# A helical minibinder against a RICIN domain

The starting design was a 65-residue minibinder that laid two helices and their connecting loop against a RICIN domain-containing protein from Actinomycetes.

Target sequence: MSSTTSRLRGSGSGRCLDVTNASTAAGSAVVIWDCHTPASQLWTTWPGGEIRVYGDKCLDTENQGTANGTRVLIGSCNGQAGQKWTLGADGSVTNVHSGLCLDVNQAATANGSRLILWSCNNQSNQKWARG

Starting binder: MLTEEQREAMRDMGLYLRILRAQRADGLSPFDPAVVAVVEYAKDVLEGLPREIRRRYLRRMRRIL

Folding the sequences together gives this model.
Amino acid sequence: MSSTTSRLRGSGSGRCLDVTNASTAAGSAVVIWDCHTPASQLWTTWPGGEIRVYGDKCLDTENQGTANGTRVLIGSCNGQAGQKWTLGADGSVTNVHSGLCLDVNQAATANGSRLILWSCNNQSNQKWARG
Amino acid sequence: MLTEEQREAMRDMGLYLRILRAQRADGLSPFDPAVVAVVEYAKDVLEGLPREIRRRYLRRMRRIL
Repeated sequence: MSSTTSRLRGSGSGRCLDVTNASTAAGSAVVIWDCHTPASQLWTTWPGGEIRVYGDKCLDTENQGTANGTRVLIGSCNGQAGQKWTLGADGSVTNVHSGLCLDVNQAATANGSRLILWSCNNQSNQKWARG
Repeated sequence: MLTEEQREAMRDMGLYLRILRAQRADGLSPFDPAVVAVVEYAKDVLEGLPREIRRRYLRRMRRIL
């Protein structure tokens, strides 16, 4: 399996996974935002399950949480299970540690809407495509 | 004098170089699709910058790759 760099576009919103305010700081929130070409929307998926932004930050869960509603953020890549994701052929992005899916909170579509972990339900706000 | 749009592009270029350095340090070749994708995004951003600034960034990318 090889690494792939692309935007991740949400099917429910038509918007892209982004880091709020293009922040590089660990702990920064992940949101959806209108798709364009900033580095904050370029995610590199790695064979080991990491989804990286900025080369050294990883899609992560707040405090390694495993509950529905756990906030999704970026963290310094550290190999912990909370930073491991499976990209499913059905468009889902599943957190390995929790078994929960990357979800746009409340199925919102607006710029700045936050990402959480939520029970996988096959709804469009849990579907992501490269591009 | 650079526009705000051009200043944003230069900030993005800094981040693209950071990504490329990390990818190379992790052992990805310059021909790896993940690396090539970043280079293509960076080149698109460079089109909005003055020629001499663009050439300097292209040289920096070449040194990393």

Every structure here was computed, and every gain or loss in binding is a prediction rather than a measurement.

Along the binder's first helix, Leu15, Tyr16, Ile19 and Ala22 covered a patch formed by the target's Ala39, Leu42, Tyr54 and Gly55. Further along, the binder's Asp26 and the loop residue Leu28 met the target's Trp46. The second helix ran beside the target's N-terminal stretch, with Ala34, Ala37 and Val38 gathered around target Thr5. A script chose the replacements, building each variant on the running best, against which it was then judged.

## The faces of the two helices

The first variant put isoleucine in place of Tyr41, in the second helix, and came out about level in the prediction. Both side chains rested on the target's Thr37 and Leu42, which suggests that hydrophobic bulk could serve here without a ring or hydroxyl. The starting design remained the running best.

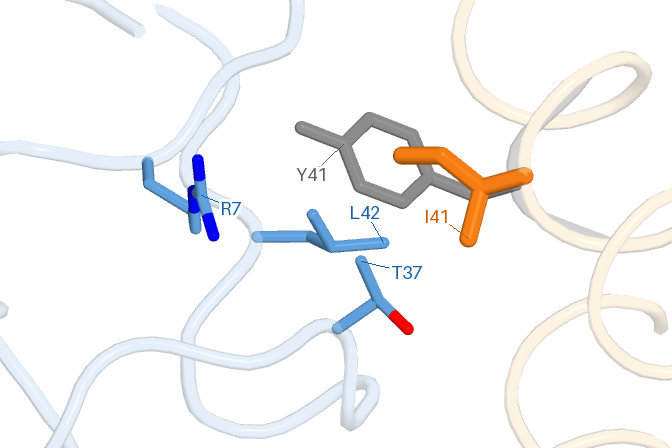
Isoleucine in place of Tyr41 near target Arg7, Thr37 and Leu42, with the old side chain gray, the new one orange and the target's residues blue. Here and below, any dashes link polar atoms that lie close in one sampled model; the text goes by what most predictions agree on, which may be fewer bonds.

Glycine in place of Ala22, with threonine in place of Ala37, was expected to reduce affinity sharply. The alanines, one on each helix, had touched target Gly55 and Thr5 respectively, and the variant could not be placed with confidence. Glycine and β-branched threonine both favor a helix less than alanine does, so either may have contributed.

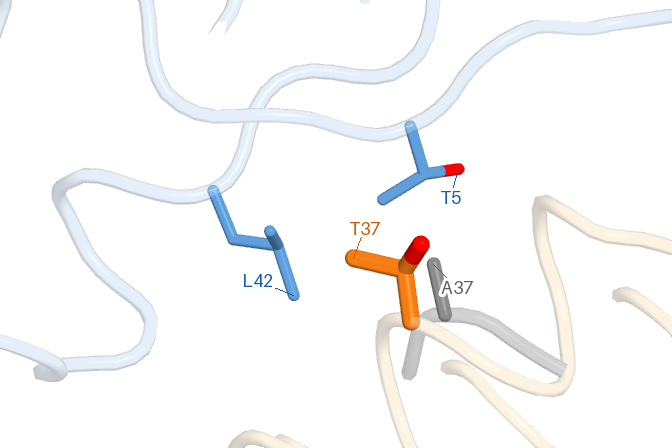
Threonine in place of Ala37, beside target Thr5 and Leu42.

With alanine in place of Arg18 and asparagine in place of Asp26, both in the first helix, the design came out far behind in the prediction. Arg18 had formed a salt bridge with target Asp56 and a hydrogen bond to the Tyr54 backbone, though it lay near the like-charged Lys57. Asp26 had paired with target Arg52. Both charges went at once and no reliable pose emerged, so their roles could not be separated.

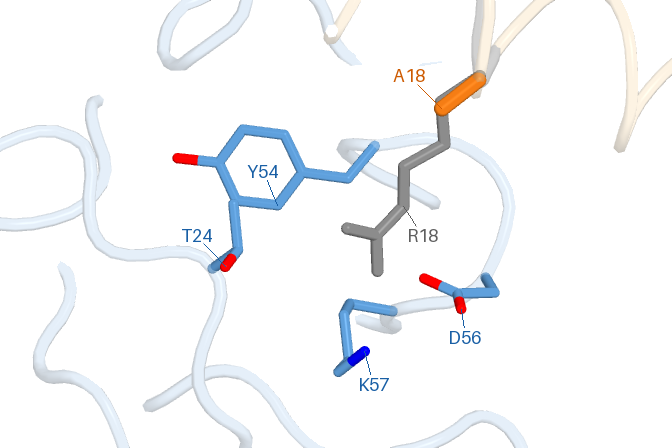
Alanine in place of Arg18, with target Thr24, Tyr54, Asp56 and Lys57.

A large drop in affinity was also expected from alanine in place of Ile19 together with asparagine in place of Tyr41. Ile19 had leaned on target Tyr54, and Tyr41 on Thr37 and Leu42. The binding mode became uncertain, plausibly because both helices gave up nonpolar surface.

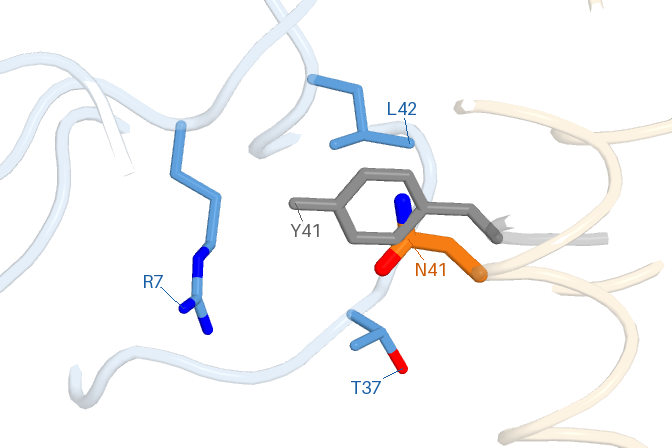
Asparagine in place of Tyr41, near target Arg7, Thr37 and Leu42.

## The Thr5 strand and the Ala39 patch

Glycine in place of Ala34, in the second helix, came out behind in the prediction. The alanine had nestled against target Ser3 and Thr4 while its backbone hydrogen-bonded to Thr5, and the variant had no dependable placement. In this setting, the lost methyl group or the added flexibility may have loosened the fit.

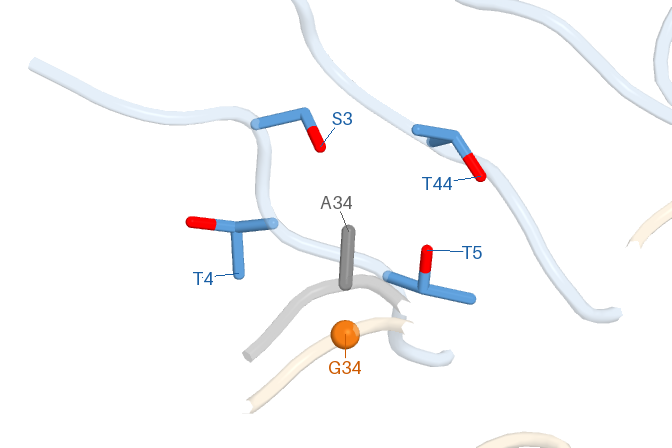
Glycine in place of Ala34, with target Ser3, Thr4, Thr5 and Thr44.

Valine in place of Tyr16 and glutamine in place of Arg18 were together expected to reduce affinity greatly. From the first helix, Tyr16 had covered target Ala39 and Leu42 and hydrogen-bonded to the Thr37 backbone. Valine is short and has no polar group, while glutamine cannot form a salt bridge with target Asp56. With the pose unresolved, neither could be singled out.

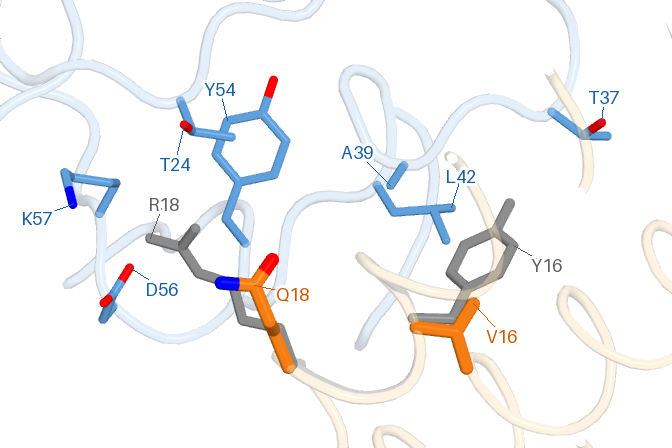
Valine in place of Tyr16 and glutamine in place of Arg18, laid onto the earlier design's pose near target Thr37, Ala39, Leu42, Tyr54 and Asp56.

The next variant carried valine in place of Arg18 and serine in place of Ala22, and it came out behind in the prediction. These first-helix positions had faced the target loop from Tyr54 to Asp56. No trustworthy new contacts could be read, although the lower helix propensity of both incoming residues is a possible cause.

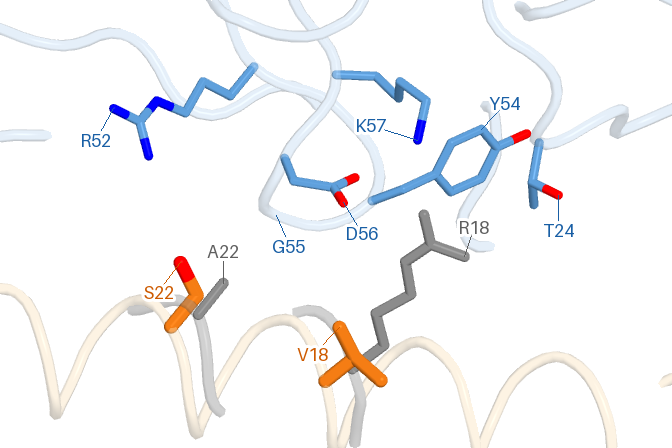
Valine in place of Arg18 and serine in place of Ala22, opposite target Tyr54, Gly55, Asp56 and Lys57.

Alanine in place of Leu15, combined with valine in place of Ala34, fell far behind in the prediction. Leu15 had spanned target Ala39 and Tyr54, a reach alanine lacks, and valine may have crowded the close approach to target Ser3 and Thr4. Both explanations remained tentative, since the docking was uncertain.

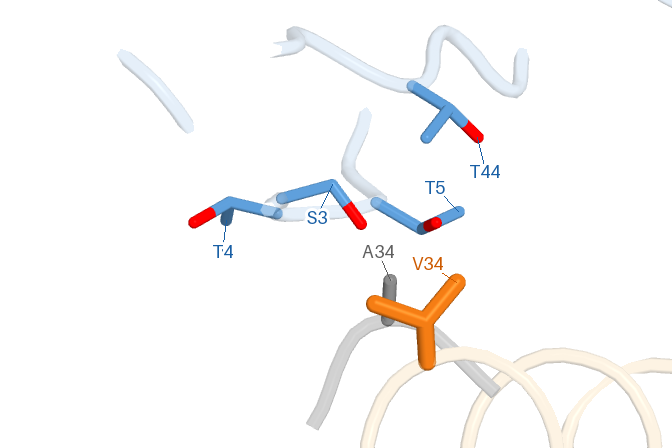
Valine in place of Ala34, beside target Ser3, Thr4, Thr5 and Thr44.

Leucine in place of Tyr16 and arginine in place of Gln23, both on the first helix, were expected to reduce affinity by a wide margin. Leucine stays hydrophobic but cannot repeat tyrosine's hydrogen bond to the target's Thr37 backbone. Arginine brought length and charge where glutamine had bonded to target Thr5. Either could explain why no convincing complex formed.

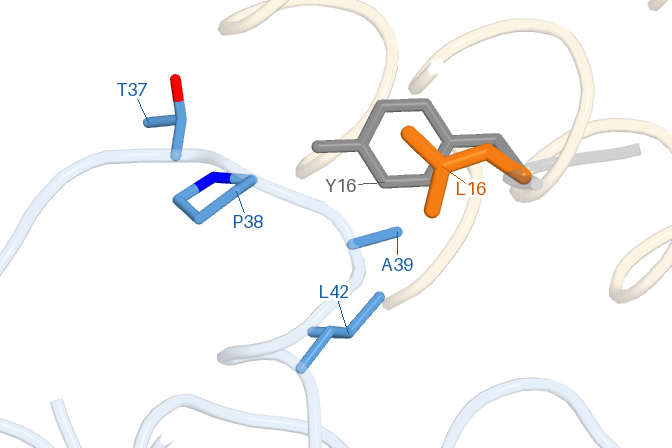
Leucine in place of Tyr16, with target Thr37, Pro38, Ala39 and Leu42.

Leucine in place of Asp12, paired with arginine in place of Tyr41, came out far behind in the prediction. Asp12, in the first helix, had only grazed target Thr37, Pro38 and Ala39. Arginine put a charge where tyrosine had lain on target Leu42, perhaps a poor match, but the pose was too doubtful to confirm it. The starting design was still the running best.

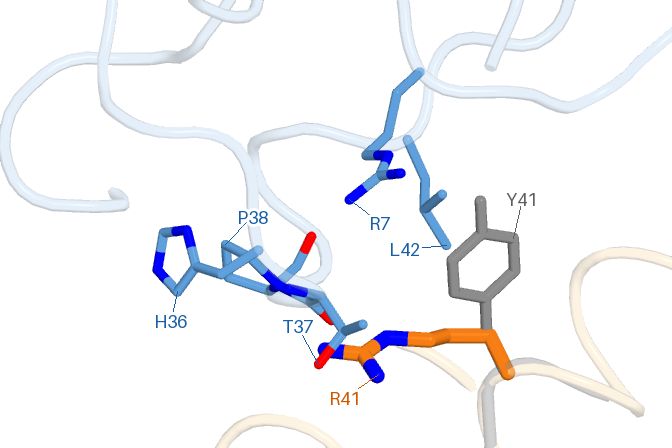
Arginine in place of Tyr41, laid onto the earlier design's pose near target Arg7, His36, Thr37, Pro38 and Leu42.

## Around Tyr54, Trp46 and the N-terminus

Tyrosine in place of both Ile19 and Leu28 was expected to reduce affinity. The original side chains, from the first helix and the loop, had lain against target Tyr54 and Trp46 respectively. Aromatic rings often pair well, but one or both of these may have been too large or too polar, and the model found no secure arrangement.

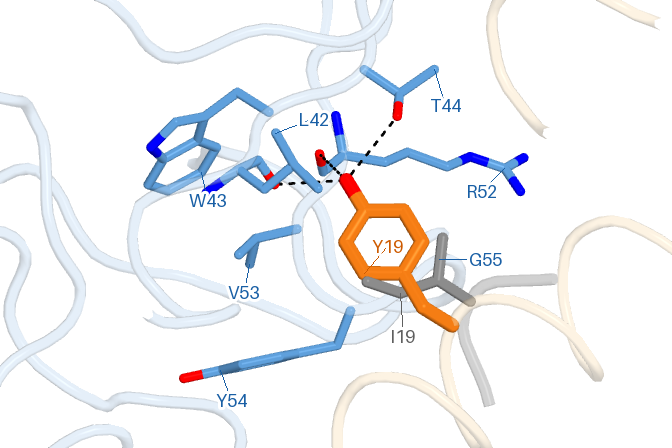
Tyrosine in place of Ile19, among target Leu42, Thr44, Arg52, Tyr54 and Gly55.

Tyrosine in place of Ala22, with glutamine in place of Ala37, came out far ahead in the prediction. Where alanine had touched only target Gly55, Tyr22 lay across Gly55 and Asp56 and hydrogen-bonded to the latter. Glycine leaves the backbone exposed, which can suit a flat ring. On the second helix, Gln37 kept the contact with target Thr5 and added a hydrogen bond to its backbone. Either or both could have supplied the gain, and the pair entered the running best.

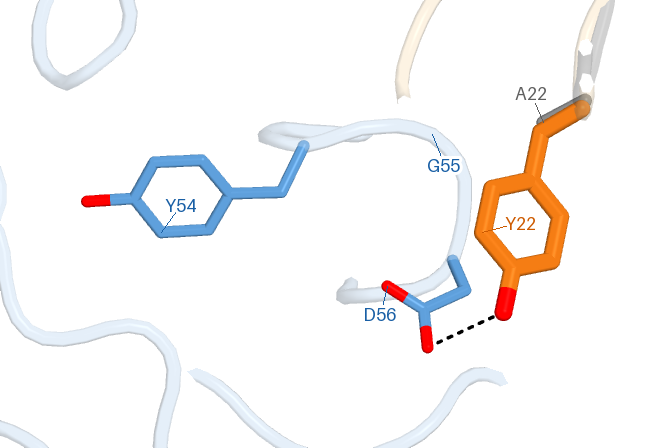
Tyrosine in place of Ala22, against target Tyr54, Gly55 and Asp56.

Phenylalanine in place of Leu28, in the loop, was expected to enhance affinity. Leucine had reached only target Trp46, whereas the broader ring also met Ser3 and Pro47. Elsewhere, the binder's Gln23 settled against Trp46, Asp26 gained a hydrogen bond to it, and Asp12 gained one to the target's Ala39 backbone. The ring probably filled this corner better, and it was carried forward.

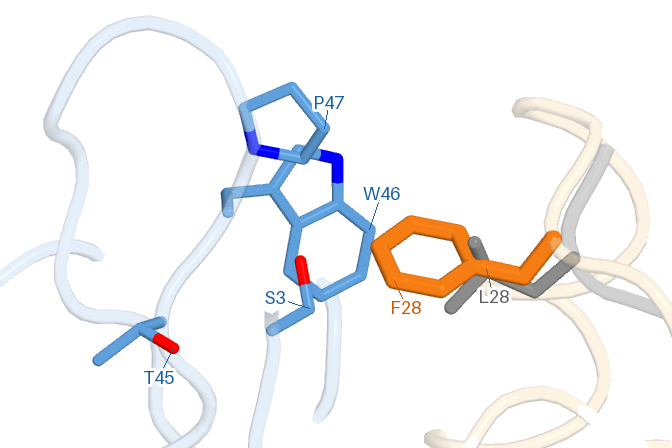
Phenylalanine in place of Leu28, with target Ser3, Thr45, Trp46 and Pro47.

Valine in place of Ile19 and glycine in place of Ala34 together came out ahead in the prediction. Valine still rested on target Tyr54. Glycine gave up alanine's packing but kept the bond to target Thr5 and formed a backbone-to-backbone hydrogen bond with Ser3. The binder's Gln23 switched its hydrogen bond from Thr5 to Ser3, Phe28 reached target Met1 and Ser2, and Gln37 lost touch with Thr4.

The target's N-terminus thus seemed to settle differently against the binder. Glycine alone had come out behind in the starting design, so its effect may depend on the valine or on the intervening replacements. Both changes joined the running best.

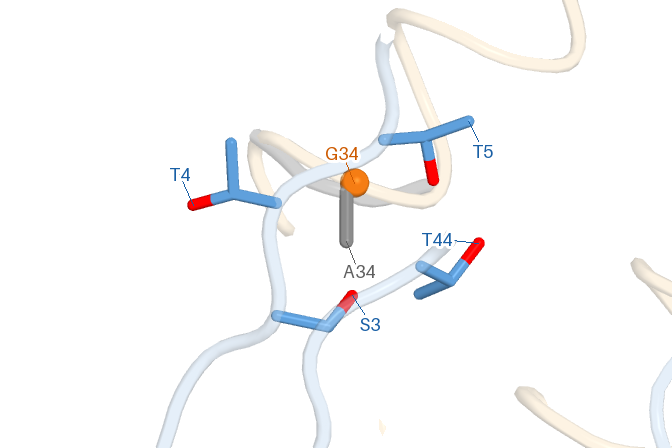
Glycine in place of Ala34, alongside target Ser3, Thr4, Thr5 and Thr44.

## The Thr37 and Tyr54 loops

Phenylalanine in place of Tyr41 was expected to leave affinity essentially unchanged. The ring sat on target Thr37 and Leu42 as before, again suggesting that the hydroxyl added little. The running best kept tyrosine.

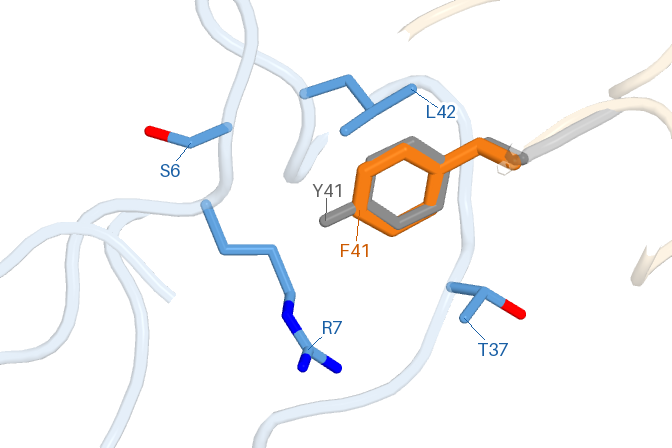
Phenylalanine in place of Tyr41, near target Ser6, Arg7, Thr37 and Leu42.

Isoleucine in place of Asp12, with alanine in place of Pro33, came out far behind in the prediction. Asp12 had by now been touching target Pro38 and hydrogen-bonding to the Ala39 backbone, while isoleucine merely brushed that loop. At the start of the second helix, proline and alanine both made only glancing contact around target Ser3. The lost hydrogen bond is a plausible cause, though proline may also have helped shape the binder.

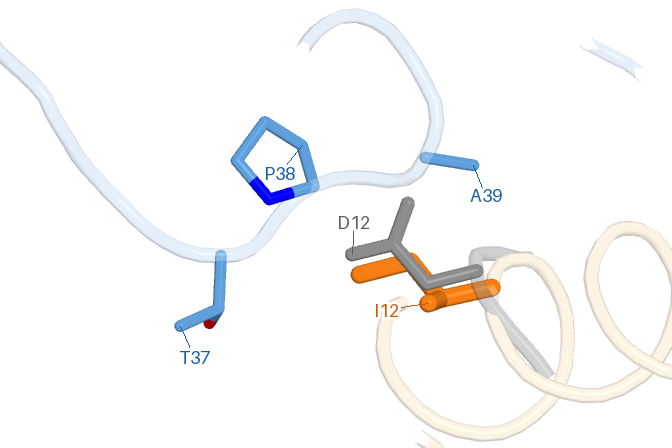
Isoleucine in place of Asp12, beside target Thr37, Pro38 and Ala39.

Aspartate in place of Arg18 came out roughly even in the prediction, and arginine stayed. The salt bridge to target Asp56 and the bond to the Tyr54 backbone both vanished, leaving only faint contact with Tyr54. Relief from repulsion by target Lys57 may have offset those losses. This cautions against blaming position 18 for the earlier paired setbacks.

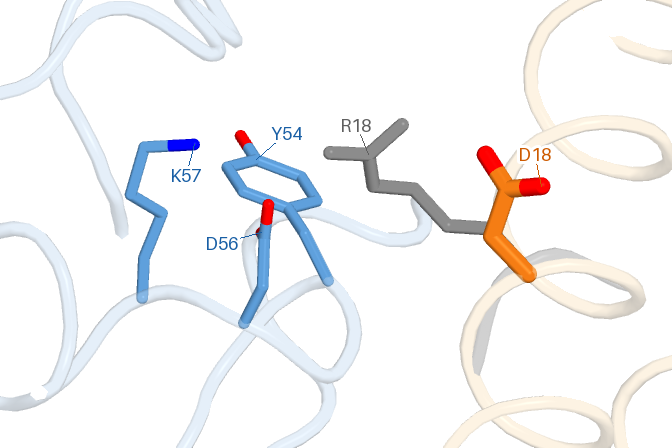
Aspartate in place of Arg18, facing target Tyr54, Asp56 and Lys57.

Tyrosine in place of Leu15, on the first helix, was expected to reduce affinity. It touched target Thr24, Ala39 and Tyr54 just as leucine had, and the binder's Asp32 even gained a hydrogen bond to target Ser2. The contacts did not explain the decline, and leucine was retained.

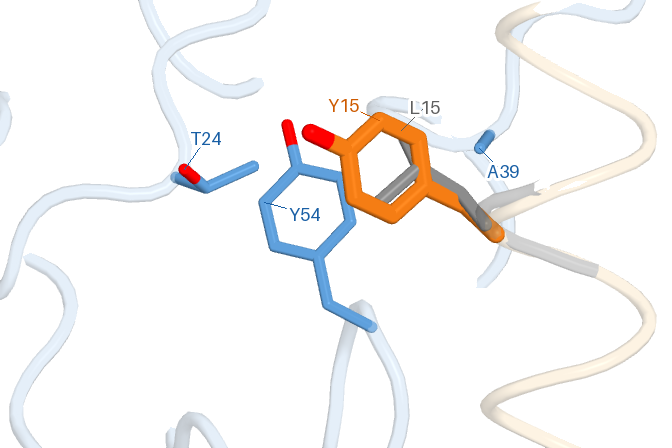
Tyrosine in place of Leu15, with target Thr24, Ala39 and Tyr54.

## What this target wants from a binder

The best design overall carried valine in place of Ile19, tyrosine in place of Ala22, phenylalanine in place of Leu28, glycine in place of Ala34 and glutamine in place of Ala37. It came out far ahead of the start in the prediction, with a confidently modelled interface.

Final binder: MLTEEQREAMRDMGLYLRVLRYQRADGFSPFDPGVVQVVEYAKDVLEGLPREIRRRYLRRMRRIL

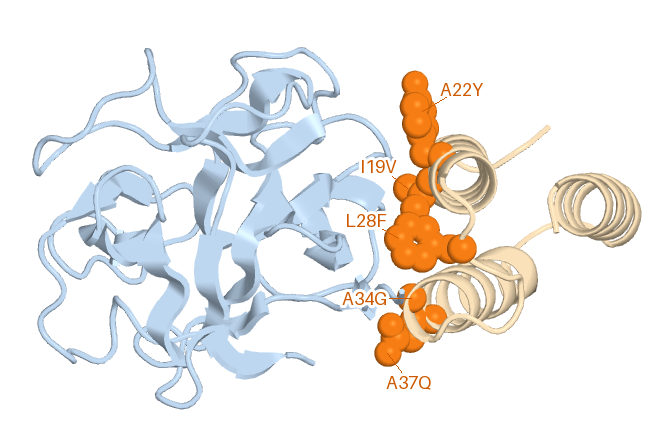
The whole final complex, with the target pale blue, the binder pale orange and the side chains that differ from the start as orange spheres.

The predictions favored aliphatic side chains at binder positions 15 and 19, against target Ala39 and Tyr54, and a phenylalanine ring at 28, against target Trp46 and Pro47. They favored tyrosines at 16 and 22, each combining packing with a hydrogen bond, and aspartate at 12 for the target's Ala39 backbone. Along the target's N-terminal stretch, they favored glutamines at 23 and 37 and a small residue at 34, with glycine succeeding only in the later setting. Much of this rested on paired replacements.

Binder position 41 accepted any of the sizeable hydrophobic residues tried, and position 18 could do without its salt bridge in the improved design. The predictions argued against tyrosine at 15 and, less directly, against alanine at 15 or 19, aliphatic residues at 12 or 16, valine at 34, and asparagine or arginine at 41.